# Designing a minibinder for a pentapeptide repeat protein

How does a small protein grip a surface that is part exposed backbone, part grease and part polar loop? The backbone groups of a strand need hydrogen-bond partners, nonpolar side chains favor being covered, and polar groups cost energy to strip of water. One site on our target, a pentapeptide repeat family protein from Paenibacillus, poses all these problems together.

Target sequence: MVGSDFAGASMDGITIVGGDWSYTNLRHVNLSKQELKGIRLMETDLSESNLQKANLREADLSGVRLTRATLKGADLRGAKMDRVDYKSFDLTGVRIDLEQAVNVARAYGAKVD

Starting binder, 66 residues: SSKLHFTIPPASVLSPKQLKREAEKIIRRLRDAGEYDKGDEVESLYKKYRKDKHRFIGDLIRLLQQ

The predicted pose of the binder on its target:
């Protein structure tokens, strides 16, 4: 870092390549705004990560841990979310599809017919 | 001195040789940009986890975002 000022700029330095990230520990990573359509994140730990505004359409998120992850503005439509705890993260501002909406309601104890 | 951007592949596609080459490339780019401390940290991380590629890649991302 030239001079004294650095830290704030580092967040724009990482892009991950799509593909199979299953079983990777991604706790606390910043993936905001990244284009991750179709990414495979099965059994990945994304707890406390920043996924704001990320494109996760059609991703495989089965078994992902999202405890206290930030997802405002993220797009989850079409993602597989088997065994994901919908009550572990804030859904405010998250784009979901109708099947996912039903599963959210069921996670909160609703019977959906 | 200059802004650095890294594109990190998933561990699943990396052979041991490719993992080494990815680590060396990142270390070189950090050192060339004057980020010597971070380059040393990546080198230490690789030496520690060279046989555990999933751990290395996850820790690498966190390290580079610090």
């Amino acid at each position: 870092m030239v001079g004294s000022d650095f830290a704030g700029a580092s967040m724009d330095g990482i892009t991950i390549v799509g593909g199979d990230w299953s079983y990777t520990n991604l706790r606390h990573v910043n993936l905001s705004k990244q284009e991750l359509k179709g990414i495979r994140l099965m059994e990945t730990d994304l707890s406390e990560s920043n996924l704001q505004k990320a494109n996760l359409r059609e991703a495989d998120l089965s078994g992902v841990r999202l405890t206290r992850a930030t997802l405002k503005g993220a797009d989850l439509r079409g993602a597989k979310m088997d065994r994901v705890d919908y009550k572990s993260f804030d859904l405010t501002g998250v784009r979901i599809d109708l099947e996912q909406a039903v599963n959210v309601a069921r996670a909160y104890g609703a019977k959906v017919d | 001195s200059s802004k650095l951007h890294f594109t990190i592949p998933p561990a699943s596609v990396l052979s041991p040789k490719q993992l080494k080459r990815e680590a060396e490339k990142i270390i070189r780019r950090l050192r060339d940009a004057g980020e010597y401390d971070k380059g040393d940290e990546v080198e230490s991380l690789y030496k520690k986890y060279r046989k555990d590629k999933h751990r290395f890649i996850g820790d690498l991302i966190r390290l580079l975002q610090q």

Every structure and every verdict on binding here comes from computation, with no experiment behind it.

At the start, the binder's strand pairs with the target's strand, with Phe6 and Ile8 hydrogen-bonding to the backbone of target Gly13, Thr15 and Val17. Pro10, in the following binder loop, rests on target Val17 and Trp21. The binder's third helix covers target Ile14, Trp21 and Val29 and forms hydrogen bonds to the neighboring loops.

Each round is compared with the baseline, the best design so far. Substitutions always belong to the binder.

## Round 1: His54Asn and Arg62Pro

What happens when the third helix takes His54Asn and Arg62Pro together?

Prediction: The modelled interaction gets weaker. Arg62 hydrogen-bonds to target Asn25 and to the backbone of Asn25 and Arg27, whereas proline only leans on Val29. Binder Ile8 also loses target Ile14, while position 54 hardly reaches the target either way. Proline has no hydrogen to donate and strains helices, making it the likelier culprit.

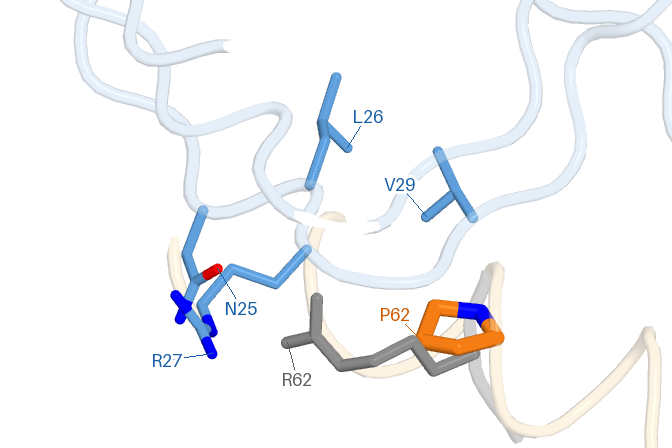
Arg62Pro beside target Asn25, Arg27 and Val29, with the old side chain gray, the new one orange and target residues blue. In every panel, a dashed line is a polar contact in that particular model; only those that persist from model to model count as bonds in the text.

## Round 2: Lys3Tyr and Leu64Phe

How do two aromatic rings fare, Lys3Tyr in the strand and Leu64Phe in the third helix?

Prediction: Computed binding goes down sharply, and the binder cannot be placed reliably. Lys3 has no lasting contact in the baseline, but Leu64 sits against target Ile14. A rigid ring might crowd that spot, though this pair alone cannot assign blame.

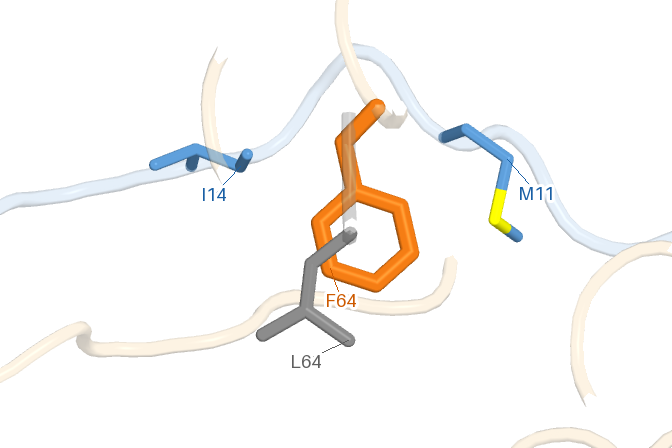
Leu64Phe near target Met11 and Ile14.

## Round 3: His54Asn

What does His54Asn do by itself?

Prediction: It is expected to help, and joins the baseline. Histidine grazes target Ser22 and Thr24, and the smaller amide grazes these and Tyr23. Such faint contacts do not explain the gain, but the result points to Arg62Pro as the problem in round 1.

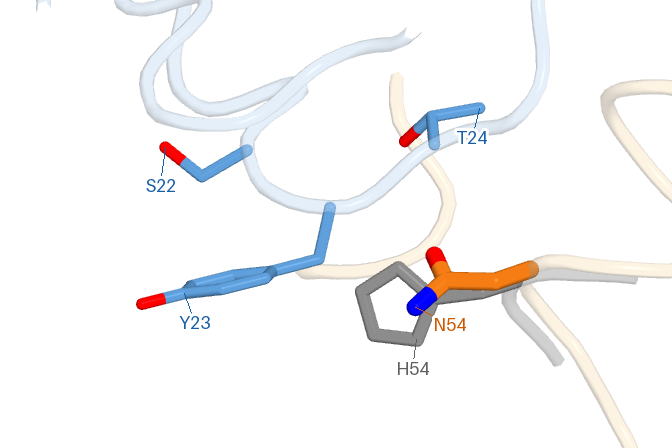
His54Asn beside target Ser22, Tyr23 and Thr24.

## Round 4: Phe6Gln

How does the strand respond to Phe6Gln?

Prediction: This is expected to be a much weaker binder. The backbone bonds to target Gly13 and Thr15 survive, but glutamine lies against Met11 where the ring lay against Ile14. Binder Leu64 also gains Met11, and binder Ile8 loses Ile14. Strand pairing apparently needs the support of nonpolar packing around Ile14, which a polar amide supplies poorly.

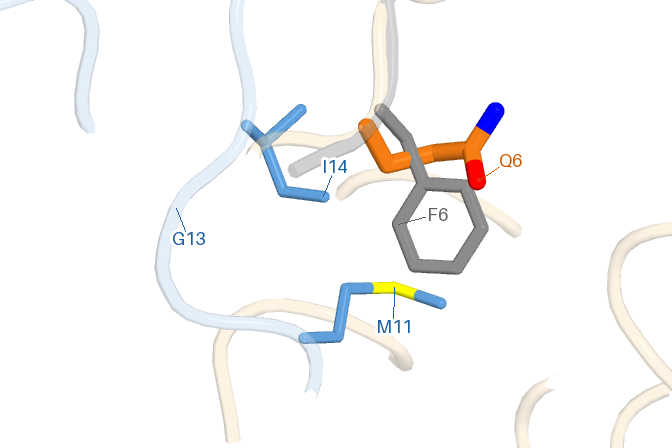
Phe6Gln with target Met11, Gly13 and Ile14.

## Round 5: Lys3Val and Ser12Asp

What follows from Lys3Val in the strand and Ser12Asp in the loop?

Prediction: The pair is predicted to be harmful. Position 3 gives up only a glancing touch on target Ser10. Ser12, however, donates a hydrogen bond to the backbone of target Asp20, and aspartate instead brings a negative charge close to that acid. Repulsion is a plausible cause.

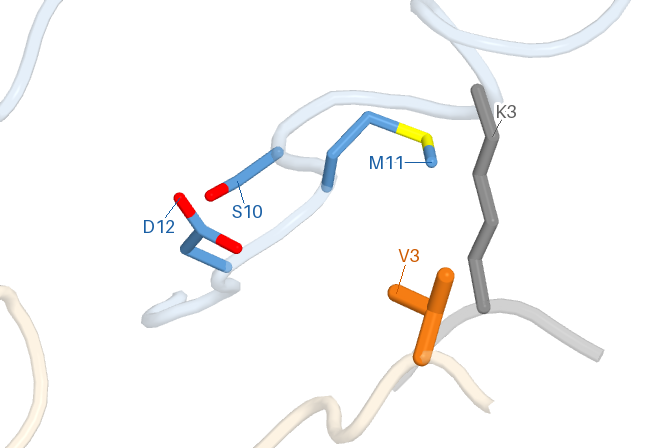
Lys3Val near target Ser10, Met11 and Asp12.

## Round 6: Thr7Arg and Glu22Phe

Where do Thr7Arg in the strand and Glu22Phe in the first helix take us?

Prediction: The modelled interaction gets stronger, and both substitutions are kept. Threonine only skims target Thr15 and Val17, while arginine lies against Val17, presumably using the hydrocarbon part of its side chain. Position 22 has no stable contact before or after, yet we cannot exclude its contribution.

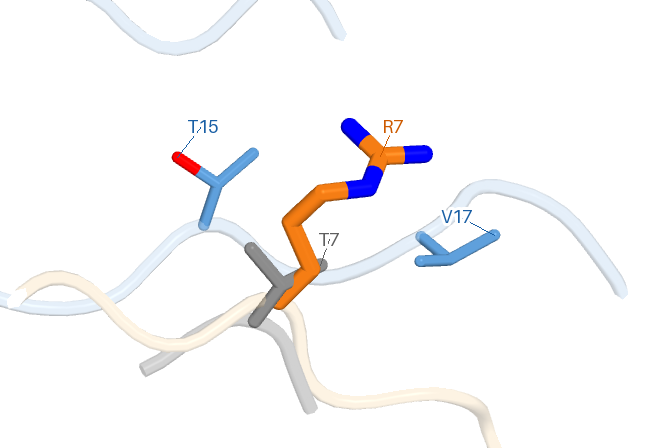
Thr7Arg beside target Thr15 and Val17.

## Round 7: Pro10Asn

What is the effect of Pro10Asn in the loop?

Prediction: Computed binding goes down. Proline nestles against target Val17, Gly19, Asp20 and Trp21. Asparagine keeps Trp21 and hydrogen-bonds to the Asp20 backbone, but binder Ser12 loses its own bond there. Trading one hydrogen bond for another probably cannot repay the lost packing and rigidity.

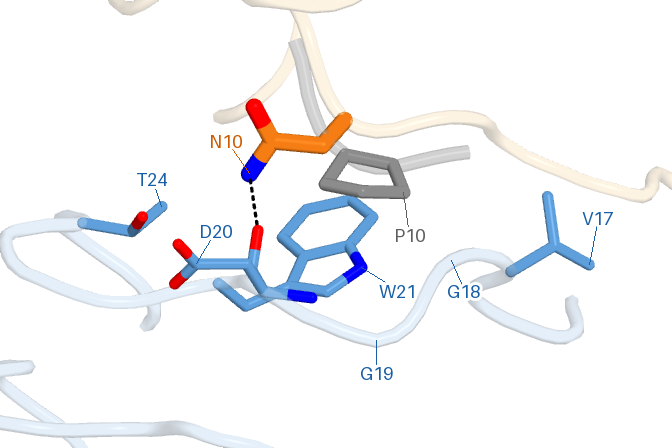
Pro10Asn among target Val17, Gly19, Asp20 and Trp21.

## Round 8: Ser1Ile, Arg7His and Arg62Lys

What if Ser1Ile at the terminus comes with Arg7His and Arg62Lys?

Prediction: The combination is expected to hurt badly. Position 1 stays out of contact, and position 7 shifts from target Val17 to Thr15. Lys62 retains a hydrogen bond to Asn25 but loses those to the backbone of Asn25 and Arg27. Arginine's broad, branched tip may bridge acceptors that lysine cannot, although the other substitutions could share the blame.

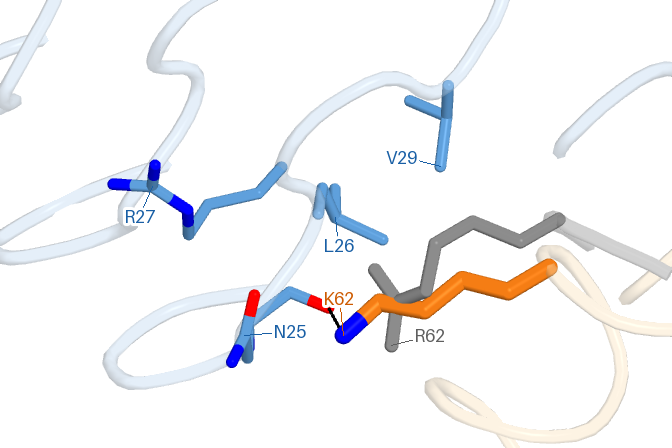
Arg62Lys near target Asn25, Leu26, Arg27 and Val29.

## Round 9: Ser1Tyr and Phe6Ile

How does the design take Ser1Tyr with Phe6Ile?

Prediction: We expect a weaker binder. Tyr1 finds no steady partner. Ile6 preserves the strand pairing and the contact with target Ile14, but binder Pro10 loses target Gly19 and binder Ile61 loses Ile14. A smaller, branched side chain may support the surrounding packing less well than a ring.

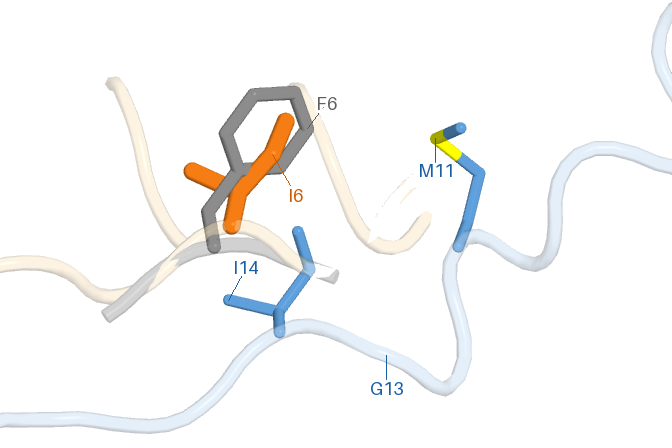
Phe6Ile with target Met11, Gly13 and Ile14.

## Round 10: Tyr36Phe and Gly39Ala

What comes of Tyr36Phe and Gly39Ala in the second helix?

Prediction: Computed binding holds about level, so the baseline stands. Neither position engages the target before or after. Alanine generally suits a helix better than glycine, but no benefit shows here.

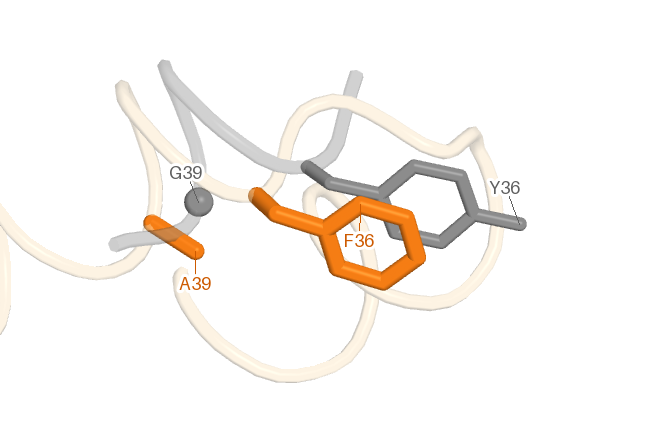
Tyr36Phe and Gly39Ala, with no target residue near enough to draw.

## Round 11: Arg7Glu, Val13Glu and Arg21Lys

What do Arg7Glu in the strand, Val13Glu in the loop and Arg21Lys in the first helix add up to?

Prediction: The trio is predicted to be harmless, but brings no gain and is dropped. Glu7 only brushes target Thr15 and Val17, and binder Pro10 loses Val17 too. Glu13 comes just within reach of target Gly18, Gly19 and Asp20, while position 21 stays away. A positive charge at position 7 therefore seems dispensable, at least in this company.

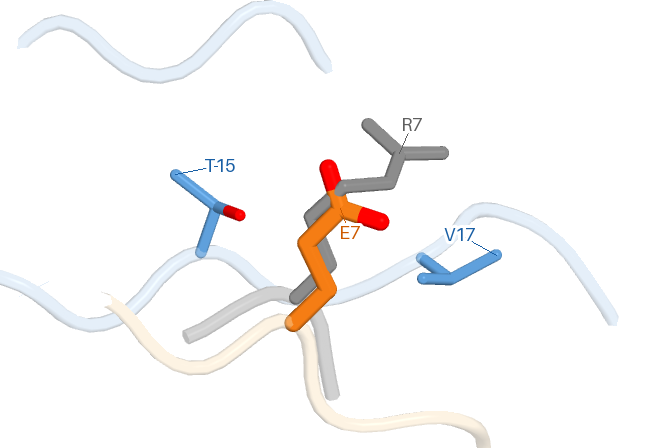
Arg7Glu beside target Thr15 and Val17.

## Round 12: Arg7Met and Leu64Phe

What happens with Arg7Met in the strand and Leu64Phe in the third helix?

Prediction: The modelled interaction gets far weaker, with no trustworthy bound arrangement. In the baseline, these positions rest on target Val17 and Ile14, respectively. Leu64Phe has now accompanied the same collapse with different partners, which suggests, without isolating it, that the ring fits poorly beside Ile14.

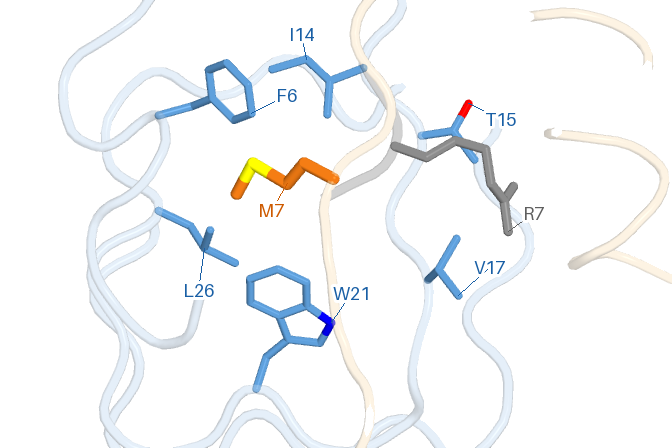
Arg7Met near target Ile14, Thr15, Val17 and Trp21.

## Round 13: Val13Ala, Val42Ala and Gly58Ala

How do three alanines perform, Val13Ala in the loop, Val42Ala in the second helix and Gly58Ala in the third?

Prediction: Computed binding goes up, and all three enter the baseline. Positions 13 and 42 have no steady target contact in either form. Gly58 grazes target Asn25, and alanine extends that light touch to Thr24 and Leu26. Its methyl group may fill a small gap or steady the helix, but the credit belongs to the set.

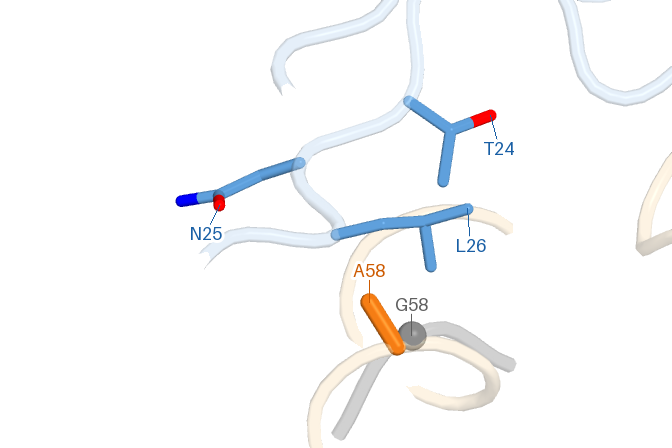
Gly58Ala facing target Thr24, Asn25 and Leu26.

## Round 14: Lys3Glu, Pro9Thr and Asn54Arg

What should we expect of Lys3Glu, Pro9Thr just past the strand, and Asn54Arg?

Prediction: The modelled interaction is essentially unchanged, and the baseline stays. Position 3 loses a faint touch on target Met11, and Thr9 skims Val17 and Trp21 as proline did. Arg54 settles against target Tyr23 and binder Ile8 gains Trp21, while binder Pro10 loses Asp20. These gains and losses may cancel.

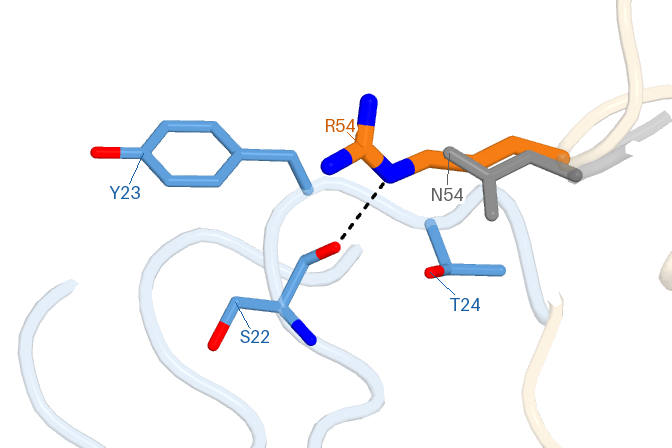
Asn54Arg beside target Ser22, Tyr23 and Thr24.

## Round 15: Lys3Asn and Lys25Asp

What results from replacing two lysines, with Lys3Asn in the strand and Lys25Asp in the first helix?

Prediction: The pair is expected to make little difference and is not kept. Asn3 gives up a marginal contact with target Met11, and binder position 25 remains out of contact. Neither positive charge appears essential.

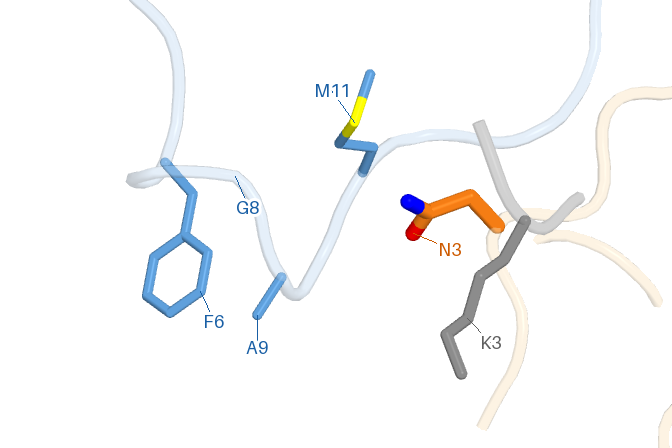
Lys3Asn near target Phe6, Gly8, Ala9 and Met11.

## Round 16: Ala11Gly and Asn54Thr

How do Ala11Gly in the loop and Asn54Thr in the third helix play out?

Prediction: This is expected to be a stronger binder, and it becomes the baseline. Asn54 only brushes target Tyr23 and Thr24, whereas threonine sits against Thr24, perhaps helped by its methyl group. Position 11 stays out of contact, yet binder Pro10 loses target Val17 and binder Ser12 loses its bond to Asp20. Glycine may let the loop shift, so either substitution could matter.

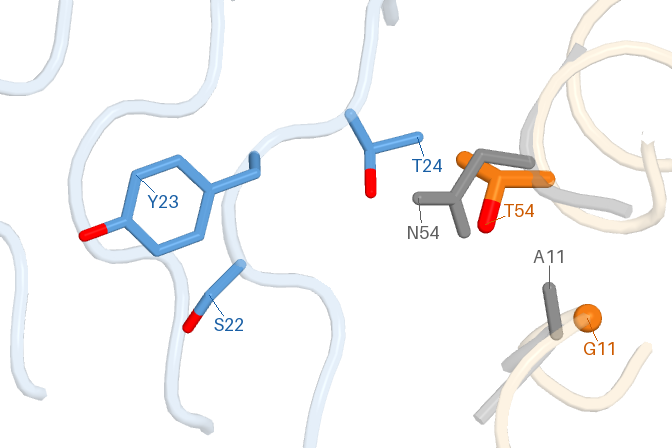
Asn54Thr beside target Ser22, Tyr23 and Thr24.

## Round 17: Leu30His and Ala58Met

What about Leu30His in the first helix with Ala58Met in the third?

Prediction: Computed binding drops steeply, leaving no dependable model of the complex. In the baseline, Leu30 does not engage the target, while Ala58 just reaches target Thr24, Asn25 and Leu26. Methionine may be too long for that space, or histidine may disturb the binder's own fold.

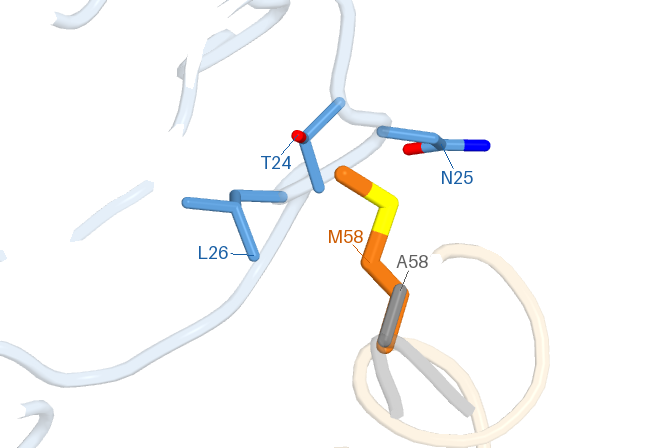
Ala58Met, laid onto the earlier design's pose, near target Thr24, Asn25 and Leu26.

## Round 18: Ser12Asn and Arg62His

How does the interface respond to Ser12Asn and Arg62His?

Prediction: Together they are expected to hurt. Position 12 loses its remaining light contact with target Asp20. His62 lies against Asn25 and Val29 and keeps the hydrogen bond to the Arg27 backbone, but loses the one to the Asn25 backbone. As with proline and lysine, the incomplete bridge is a likely contributor.

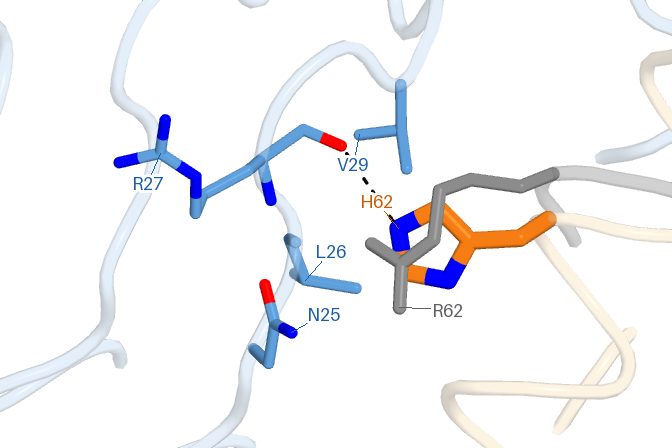
Arg62His near target Asn25, Arg27 and Val29.

## Round 19: Pro9Val

What does Pro9Val do on its own?

Prediction: The substitution is predicted to be harmful. Proline only grazes target Val17 and Trp21, while valine packs against Val17, so contacts do not explain the loss. Proline may help shape the loop, although threonine was tolerated here alongside other substitutions.

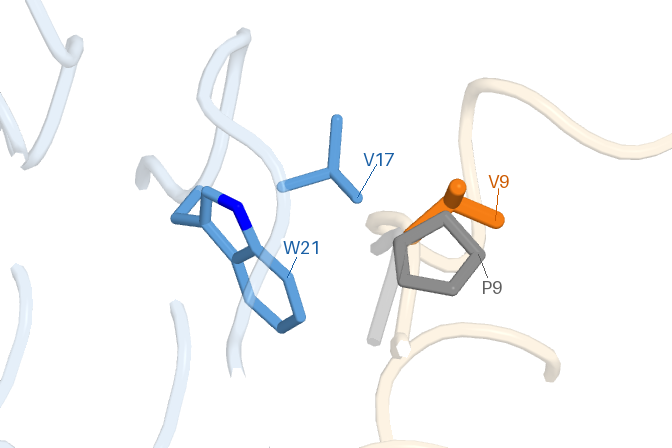
Pro9Val beside target Val17 and Trp21.

## The resulting design

The best design is the baseline from round 16. It carries Thr7Arg, Ala11Gly, Val13Ala, Glu22Phe, Val42Ala, His54Thr (by way of asparagine) and Gly58Ala. Its predicted binding is far stronger than that of the start, and its interface is modelled with confidence.

Final binder: SSKLHFRIPPGSALSPKQLKRFAEKIIRRLRDAGEYDKGDEAESLYKKYRKDKTRFIADLIRLLQQ

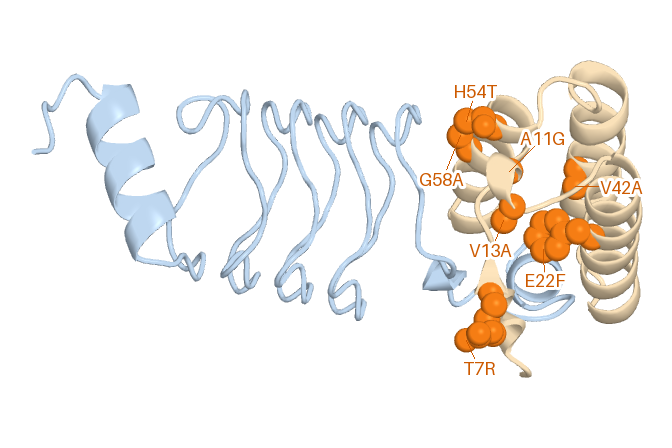
The final complex, with the target pale blue, the binder pale orange and side chains that differ from the start as orange spheres.

## What does this target want?

The predictions favor a paired strand backed by nonpolar packing. Binder Leu4, Phe6 and Ile8 hydrogen-bond to the target backbone at Asp12, Gly13, Thr15 and Val17. Phe6, Ile8, Ile61 and Leu64 gather around target Ile14, with Phe6 and Leu64 also covering Met11, while Pro10, Ile57 and Ile61 cover Trp21. The preferred side chains are an aromatic ring at binder position 6, leucine at 64, and prolines at 9 and 10.

At the polar loops, the models favor binder Arg62 bridging the backbone of target Asn25 and Arg27, with Gln65 bonding to the backbone of Asn30. Binder Thr54 against Thr24, a small Ala58 and Arg7 against Val17 also belong to the favored design, though each arrived with other substitutions.

The predictions argue most directly against glutamine at binder position 6, asparagine at 10 and valine at 9. On the evidence of combined substitutions, they also discourage replacing Arg62, adding bulk at 58 or 64, and placing an acid at position 12, next to the target's Asp20.